The starting design was a 65-residue minibinder that laid two helices across its target, a DUF3109 family protein from Thermoprotei. All structures and outcomes described here were computed, and no affinity was measured.

Target sequence: MSACPWYRDGFCTSPVHEVPTQDVVNKLQCLGGREVYSHCRYFREPAQVKEGGYDEFGKPFLMVHGLDRAPEIACEYVKVFKHEQGKYIAGCAVLGRFLGVHEVDTCSRFWRQCPFRRIGLSLGVQP

Starting binder: SLRKILRIYRKISKKIRKIFMKLAEKAFKKGDYKKKIKILKIYKKIMNKLDEIFEKLIEKELASQ

Predicted starting complex, target first:
Amino acid sequence: MSACPWYRDGFCTSPVHEVPTQDVVNKLQCLGGREVYSHCRYFREPAQVKEGGYDEFGKPFLMVHGLDRAPEIACEYVKVFKHEQGKYIAGCAVLGRFLGVHEVDTCSRFWRQCPFRRIGLSLGVQP
Amino acid sequence: SLRKILRIYRKISKKIRKIFMKLAEKAFKKGDYKKKIKILKIYKKIMNKLDEIFEKLIEKELASQ
């Protein structure tokens, strides 16, 4: 049975919340499979993998940026693209550039503390 | 070796990111709109330059194999 991608460790980590919260967690909904959790008022579709349009982030270099699978990152500024060679690449809309594999790992784990994200929010940078 | 080149890239990239995350934190706390933009622009330029340098190093290494 699939769980909502935003439900983590008993908290709702939906990007609609300023901080993760337990106040809106409903196990019947959060753990009820896609047909149930996709109707949650706090559910947002994870960023869709795009097959083009990554030119705005510069030139991808797969040995540095290439990922074997599409990352699931809660940061609203992360964009994921499928490269023509079957790899995935991620970009940050605040930084305006592709992320190295090690940066993707950092964003996946520590997006809540990211000062670049905070600056993006304060400047009104569009996701 | 290719592995060594990539390891050095990641080490340098991590150091630069840590420095600029601290600068970004300070700019955010001060509410300095111009510095926020400047830090993002400088970080982008430095990282793009690093990527360009390492792309050439990697291509040279692949050509010598």
């Amino acid at each position: 049975m699939s769980a909502c991608p935003w439900y983590r460790d008993g908290f709702c980590t939906s990007p609609v919340h300023e901080v993760p919260t337990q106040d809106v967690v409903n196990k019947l909904q959060c753990l009820g499979g896609r047909e149930v959790y996709s109707h949650c008022r706090y559910f947002r579709e994870p960023a869709q993998v795009k097959e083009g349009g990554y030119d705005e982030f510069g030139k991808p270099f797969l040995m540095v940026h290439g990922l074997d699978r599409a990352p699931e990152i809660a940061c609203e500024y992360v964009k994921v693209f499928k490269h023509e060679q079957g790899k995935y690449i991620a970009g940050c809309a605040v930084l305006g550039r592709f992320l190295g594999v090690h940066e993707v790992d950092t964003c996946s784990r520590f997006w809540r503390q990211c000062p670049f994200r905070r600056i993006g929010l304060s400047l009104g940078v569009q996701p | 070796s290719l592995r060594k080149i990539l390891r050095i890239y990641r080490k340098i990239s991590k150091k630069i990111r840590k420095i600029f995350m601290k600068l970004a934190e300070k700019a955010f706390k001060k509410g300095d709109y111009k510095k926020k933009i400047k830090i993002l622009k400088i970080y982008k330029k430095i990282m793009n330059k690093l990527d360009e340098i390492f792309e050439k190093l990697i291509e040279k290494e692949l050509a010598s194999q």

The binder's first helix ran from the target's Met63 and Val64, past His102 and Glu103, to Pro115, Phe116 and Arg118. Its second helix returned by way of the target's Leu123 and Ile119, crossed the strand bearing Gly96 and Arg97, and ended near Phe61. Each candidate carried mutations in the binder and was compared with the parent, the best design up to that point.

## Candidate 1: position 24

Proline was put in place of Ala24, which packed against the target's Pro115 and Phe116. The predicted interface was worse than the parent's, and no reliable pose emerged. Proline lacks the amide hydrogen needed for helical hydrogen bonding, so it probably distorted the first helix. The mutation was dropped.

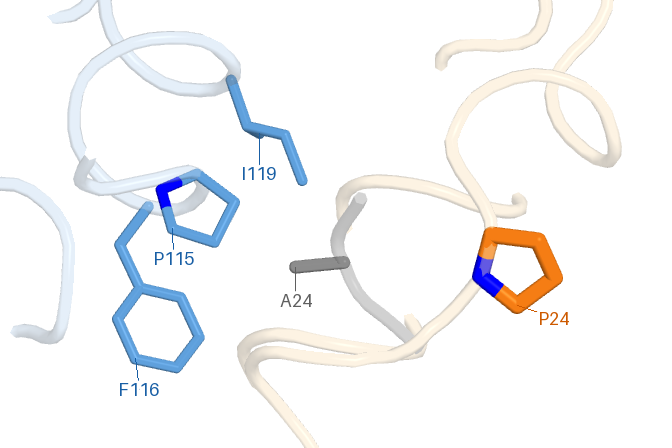
Proline in place of Ala24, overlaid on the parent's pose near the target's Pro115, Phe116 and Ile119, with the old side chain gray, the new one orange and target residues blue. In every panel, a dashed line is a polar contact in that particular model; the description keeps to bonds found in a majority of the models.

## Candidate 2: position 54

Tyrosine was put in place of Phe54, which only grazed the target's Phe61. This candidate was predicted to bind more strongly and became the parent. The tyrosine made the same marginal contact, leaving the gain unexplained.

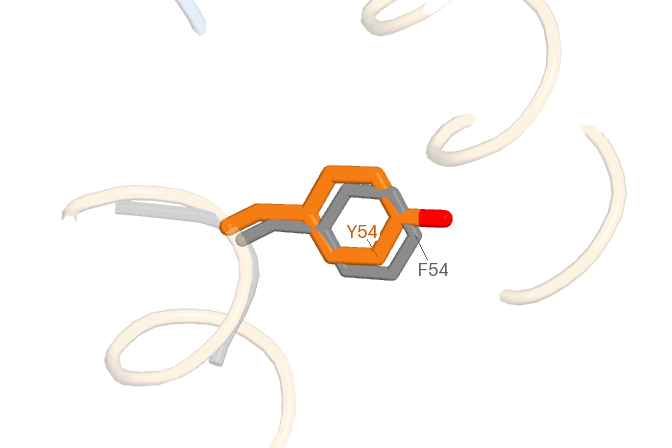
Tyrosine in place of Phe54, with no target residue near enough to draw.

## Candidate 3: positions 33, 44 and 55

Lysine went in place of Tyr33, arginine in place of Lys44, and aspartate in place of Glu55. On the target, Tyr33 had touched Leu123, Lys44 had hydrogen-bonded to the Gly96 backbone, and Glu55 had met Phe61 and formed a salt bridge with Lys59.

The model indicated greatly improved binding, and all three were carried forward. The new residues kept the packing but lost the hydrogen bond and salt bridge, while the binder's Glu25 gained contact with the target's Pro115. These changes neither explained so large a gain nor singled out one mutation.

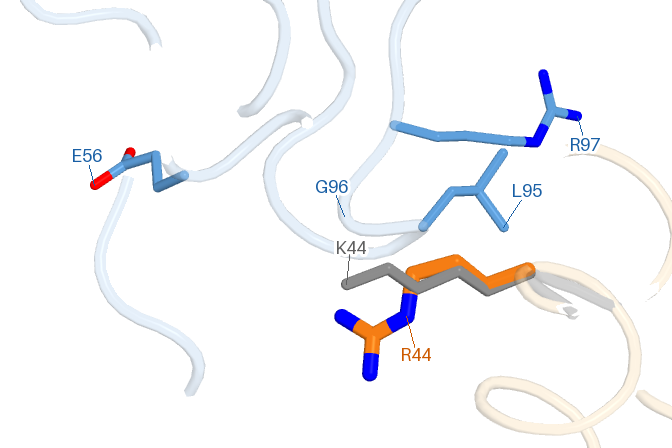
Arginine in place of Lys44, beside the target's Leu95, Gly96 and Arg97.

## Candidate 4: position 21

Glutamine was put in place of Met21, which lay against the target's Pro115 and Phe116. By the model's reckoning, this was a much weaker binder, and it was discarded. Glutamine reached the same partners, but the binder's Ala24 and Glu25 lost contact with Pro115. A polar amide probably suited these nonpolar rings poorly.

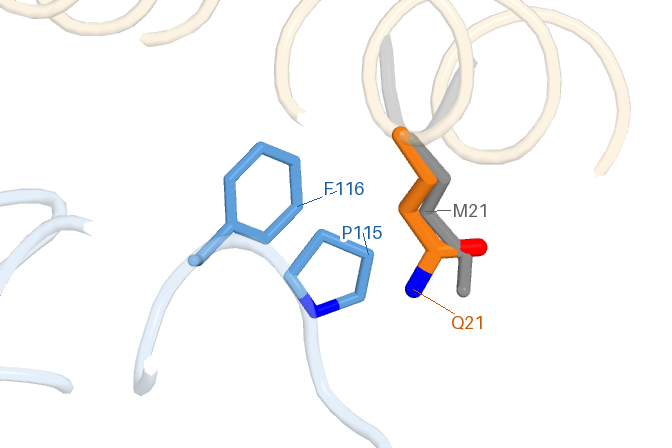
Glutamine in place of Met21, beside the target's Pro115 and Phe116.

## Candidate 5: positions 10, 17 and 52

Asparagine went in place of Arg10, phenylalanine in place of Arg17, and tryptophan in place of Glu52. Arg10 had touched the target's His102, and Glu52 had brushed its Phe61. Arg17 had packed on the target's Phe116 and paired with Glu103, though close to the like-charged Arg97.

The combination seemed, in prediction, to hurt binding and was dropped. Asn10 made no steady contact, and Trp52 stayed peripheral. Phe17 touched the target's His102, Glu103, Thr106 and Phe116, but this broader packing may not have repaid the lost salt bridge.

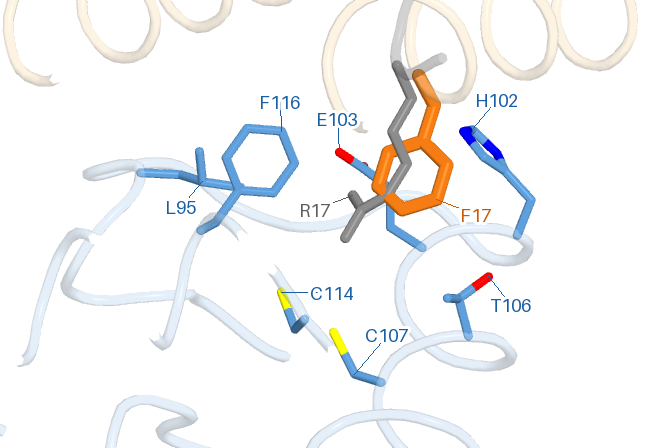
Phenylalanine in place of Arg17, among the target's His102, Glu103, Thr106 and Phe116.

## Candidate 6: positions 14 and 47

Arginine went in place of Lys14, which touched the target's His102, and phenylalanine in place of Met47, which touched its Arg97. The computed interface was far worse, so the parent stood. Both new residues kept their partners. A rigid ring may have fitted less well than flexible methionine, but the contacts did not settle the cause.

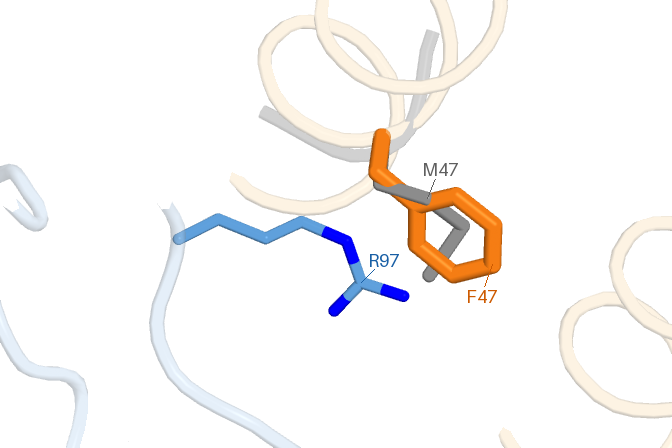
Phenylalanine in place of Met47, beside the target's Arg97.

## Candidate 7: positions 33 and 51

Arginine went in place of Lys33, which touched the target's Leu123, and asparagine in place of Asp51, which touched its Phe61 and hydrogen-bonded to His65. This candidate was expected to bind about as strongly as the parent and was not adopted. The packing persisted, but the His65 bond disappeared. A new salt bridge from the binder's Asp55 to the target's Lys59 may have compensated.

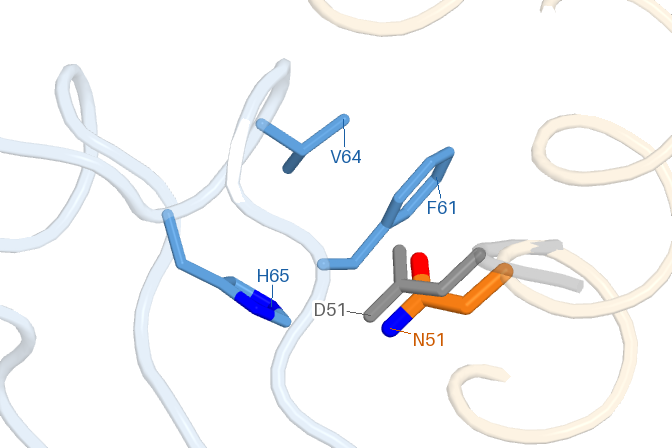
Asparagine in place of Asp51, near the target's Phe61, Val64 and His65.

## Candidate 8: positions 21 and 47

Histidine went in place of Met21, which packed on the target's Pro115 and Phe116, and leucine in place of Met47, which packed on its Arg97. The model indicated impaired binding, and the pair was dropped. Both kept their partners, and Leu47 added a backbone hydrogen bond to Arg97. Polarity at position 21 was again a plausible cost, although leucine could have contributed.

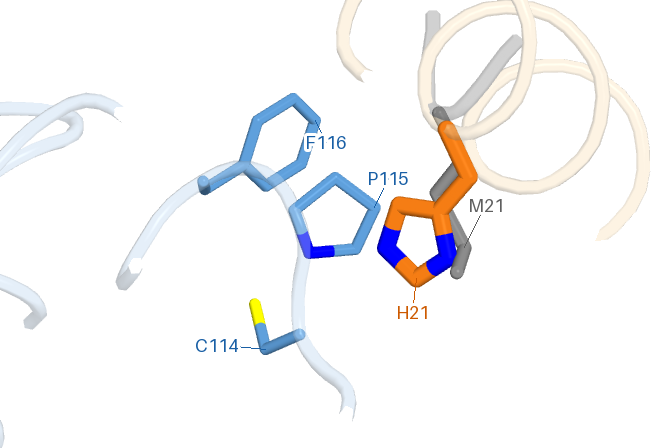
Histidine in place of Met21, beside the target's Cys114, Pro115 and Phe116.

## Candidate 9: positions 33, 40 and 58

Arginine went in place of Lys33, alanine in place of Leu40, and tyrosine in place of Ile58. On the target, Lys33 had touched Leu123, Leu40 had packed on Val94 and Ile119, and Ile58 had met Met63.

The model rated this a much weaker binder, and it was discarded. Arg33 and Tyr58 kept their partners, but Ala40 merely grazed the target's Leu95. Shortening the leucine probably left a hydrophobic gap, though that mutation was not tested alone.

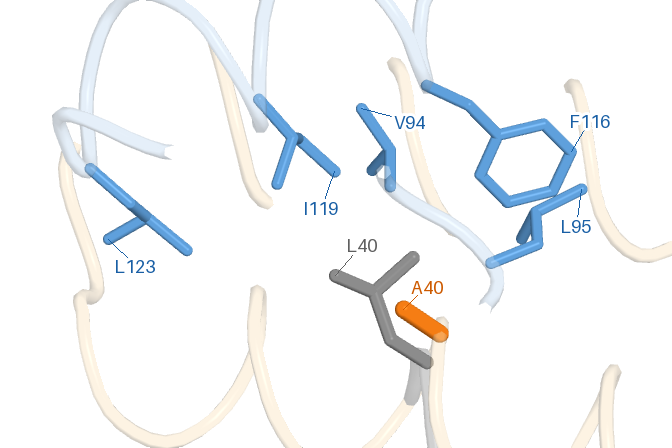
Alanine in place of Leu40, near the target's Val94, Leu95, Phe116 and Ile119.

## Candidate 10: positions 14 and 43

Arginine went in place of Lys14, which touched the target's His102, and phenylalanine in place of Tyr43, which packed on its Leu95 and Phe116 and hydrogen-bonded to Arg97 and Glu103.

The pair appeared to help predicted binding and was carried forward. Arg14 stayed on His102, while Phe43 gave up the hydrogen bonds and packed on Leu95, Arg97 and Phe116. The binder's Arg44 also gained contact with Arg97. Neither mutation could be credited alone, but the presence of Arg14 here made Phe47 the likelier liability in candidate 6.

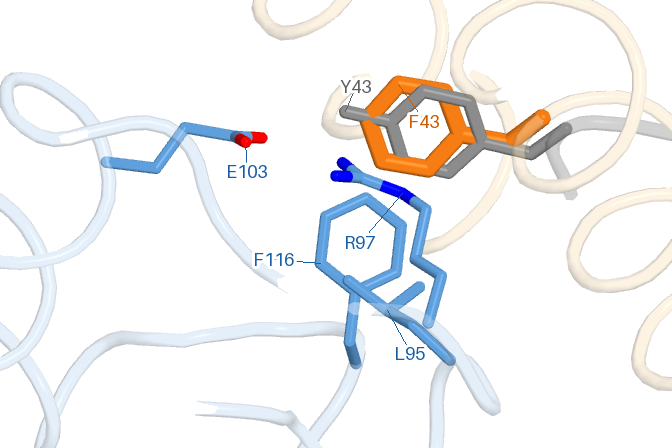
Phenylalanine in place of Tyr43, among the target's Leu95, Arg97, Glu103 and Phe116.

## Candidate 11: positions 14, 28 and 51

Glutamine went in place of Arg14, tryptophan in place of Phe28, and tyrosine in place of Asp51. On the target, Arg14 had touched His102, Phe28 had covered Arg118, Ile119 and Ser122, and Asp51 had met Val64 and hydrogen-bonded to His65.

The modelled interface was worse, and the parent stood. Gln14 kept its partner, and Trp28 lost Ser122. Tyr51 formed hydrogen bonds to the target's Arg97, Glu103 and Gly100 backbone. Added bonds thus did not guarantee a better prediction, and the cause of the loss remained unclear.

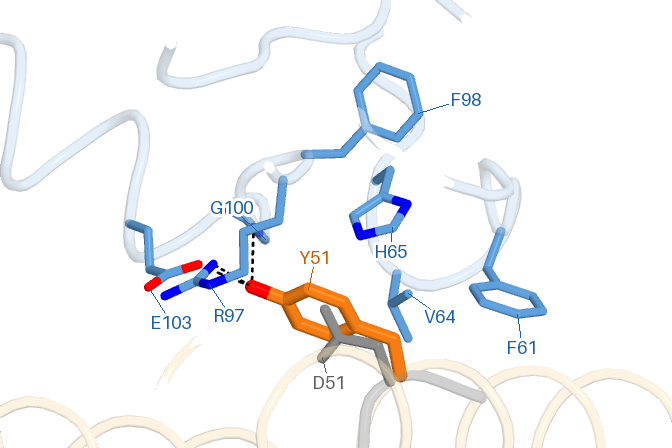
Tyrosine in place of Asp51, among the target's His65, Arg97, Gly100 and Glu103.

## Candidate 12: positions 9 and 59

Serine went in place of Tyr9, which packed on the target's Val64 and His102, and glutamine in place of Glu59, which touched its Met63. This candidate was predicted to bind about as well as the parent and was not kept. Ser9 made no lasting contact and Gln59 only skimmed Met63, suggesting that this end of the interface tolerated change.

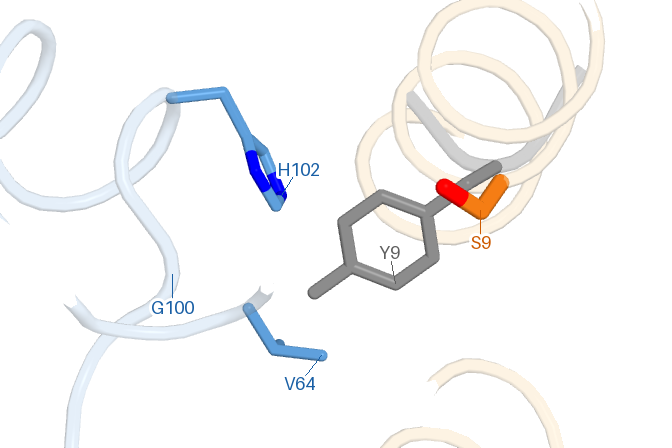
Serine in place of Tyr9, near the target's Val64, Gly100 and His102.

## Candidate 13: positions 24 and 47

Asparagine went in place of Ala24, which sat against the target's Pro115 and Phe116, and aspartate in place of Met47, which touched its Arg97. The model indicated severely impaired binding and could not place the binder with confidence, so both were dropped. Each put a polar group with modest helix propensity at a packing position, and either could have been responsible.

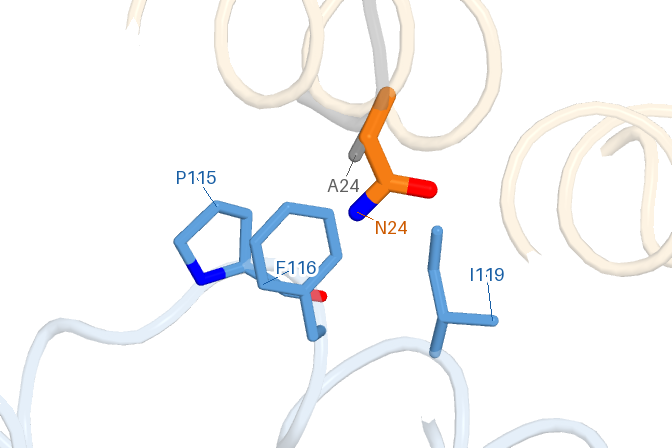
Asparagine in place of Ala24, overlaid on the parent's pose near the target's Pro115, Phe116 and Ile119.

## Candidate 14: positions 43 and 51

Tyrosine went in place of Phe43, which packed on the target's Leu95, Arg97 and Phe116, and serine in place of Asp51, which contacted its Val64 and His65. By the model's reckoning, this was about as good a binder as the parent, which was retained. Tyr43 hydrogen-bonded to Arg97 and Ser51 to His65. Either ring seemed acceptable at position 43, cautioning against crediting candidate 10's gain to hydroxyl removal.

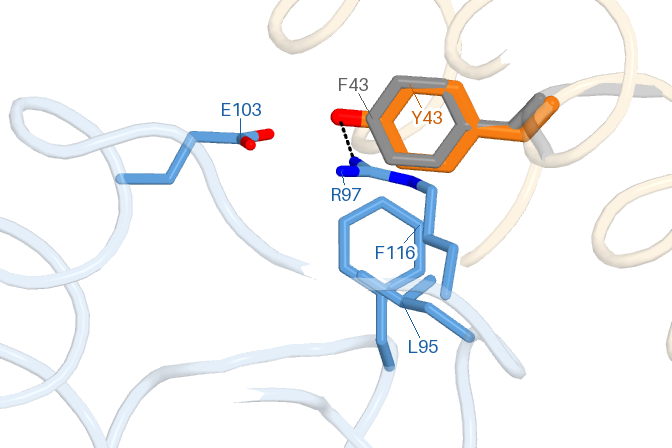
Tyrosine in place of Phe43, among the target's Leu95, Arg97, Glu103 and Phe116.

## Candidate 15: position 51

Serine alone was put in place of Asp51, which touched the target's Val64 and hydrogen-bonded to His65. The mutation appeared neutral for predicted binding and was not adopted. Serine touched only the target's Phe61, so the His65 bond was probably dispensable.

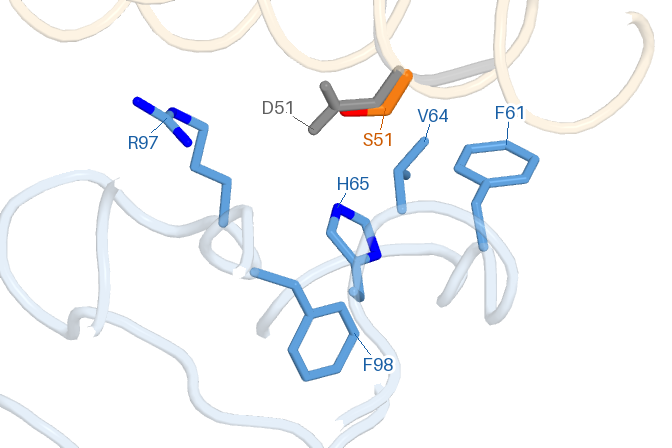
Serine in place of Asp51, near the target's Phe61, Val64 and His65.

## Candidate 16: position 28

Isoleucine was put in place of Phe28, which covered the target's Arg118, Ile119 and Ser122. The predicted interface was roughly equal to the parent's, and phenylalanine stayed. Isoleucine kept Arg118 and Ile119 and traded Ser122 for Pro115, suggesting that nonpolar packing sufficed without an aromatic ring.

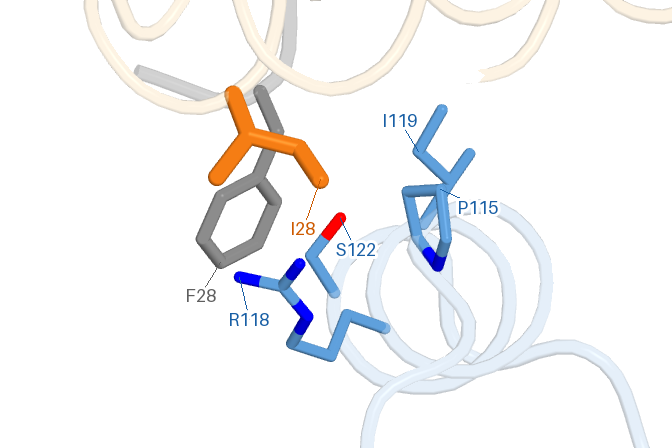
Isoleucine in place of Phe28, beside the target's Pro115, Arg118, Ile119 and Ser122.

## Candidate 17: positions 33 and 43

Tyrosine went in place of both Lys33, which touched the target's Leu123, and Phe43, which packed on its Leu95, Arg97 and Phe116. This candidate was expected to bind far more weakly and was discarded. Tyr33 still touched Leu123, and Tyr43 hydrogen-bonded to Arg97. Since Tyr43 had been tolerated in candidate 14, suspicion fell on Tyr33, whose removal had accompanied candidate 3's gain. The contacts offered no mechanism.

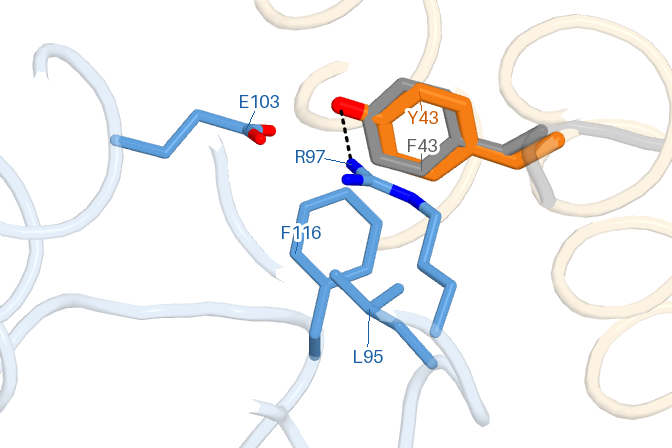
Tyrosine in place of Phe43, beside the target's Leu95, Arg97, Glu103 and Phe116.

## Candidate 18: positions 20, 25 and 48

Leucine went in place of Phe20, serine in place of Glu25, and glutamine in place of Asn48. On the target, Phe20 had packed on Phe116, Glu25 had formed a salt bridge with Arg118, and Asn48 had brushed Phe61 and Arg97.

The model indicated essentially unaltered binding, and the parent stood. Leu20 kept the Phe116 contact, Ser25 lost the salt bridge, and Gln48 made only glancing contacts. That charge pair apparently contributed little, unless the other mutations offset its loss.

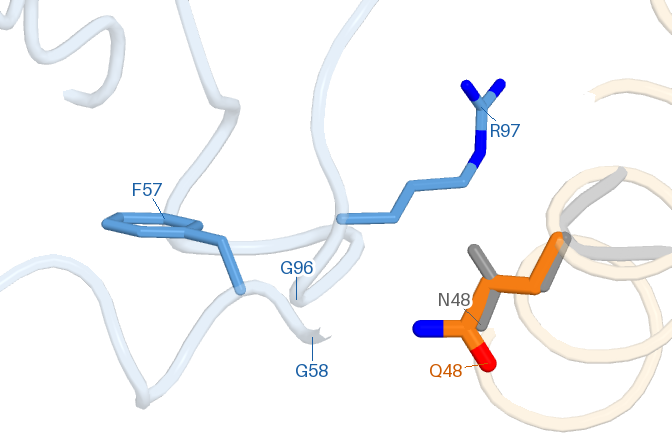
Glutamine in place of Asn48, near the target's Phe57, Gly58, Gly96 and Arg97.

## Candidate 19: positions 24 and 59

Aspartate went in place of Ala24, which packed on the target's Pro115 and Phe116, and threonine in place of Glu59, which touched its Met63. The model judged this a far weaker binder, and it was dropped. Asp24 touched the target's Ile119 instead, Thr59 scarcely reached Met63, and the binder's Phe28 and Lys36 lost contacts with the target's Ser122. Position 59 had tolerated change before, so a charge crowding the nonpolar patch was the likelier cause.

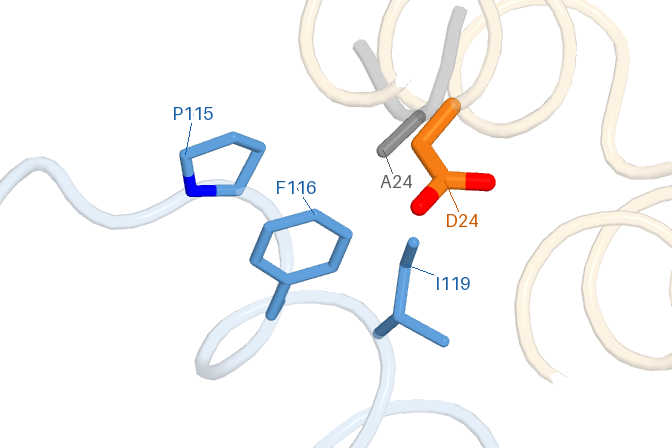
Aspartate in place of Ala24, near the target's Pro115, Phe116 and Ile119.

## The resulting design

Candidate 10 was the best overall, with a confidently modelled interface and far better predicted binding than the start. It carried the mutations to Arg14, Lys33, Phe43, Arg44, Tyr54 and Asp55.

Final binder: SLRKILRIYRKISRKIRKIFMKLAEKAFKKGDKKKKIKILKIFRKIMNKLDEIYDKLIEKELASQ

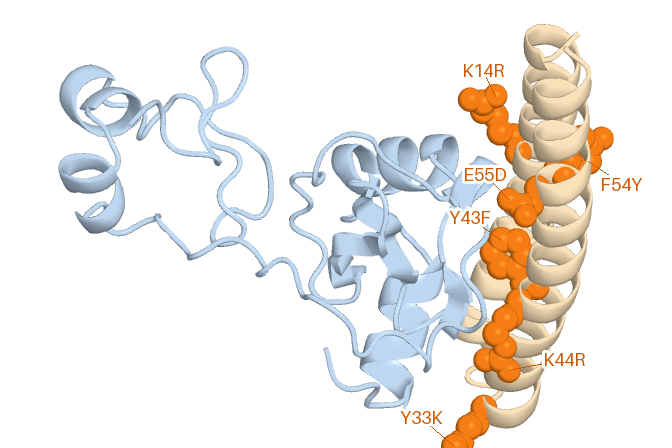
The final complex, with the target pale blue, the binder pale orange and side chains that differ from the start as orange spheres.

The predictions favored nonpolar cover over the target's Pro115, Phe116 and Ile119: methionine at binder position 21, a small alanine at 24, phenylalanine or leucine at 20, and phenylalanine or isoleucine at 28. Along the target's Val94, Leu95 and Arg97, they favored leucine at 40, an aromatic ring at 43 and methionine at 47. Arginine at 17 supplied a partner for the target's Glu103, and lysine or arginine at 33 suited the edge by its Leu123. Several of these preferences were inferred from combined mutations.

Binder positions 9, 25, 51 and 59 appeared more forgiving, and extra hydrogen bonds were no assurance of improvement. Above all, the predictions favored avoiding polar residues at 21 and 24 and proline at 24, and probably also tyrosine at 33, a truncated side chain at 40 and phenylalanine at 47.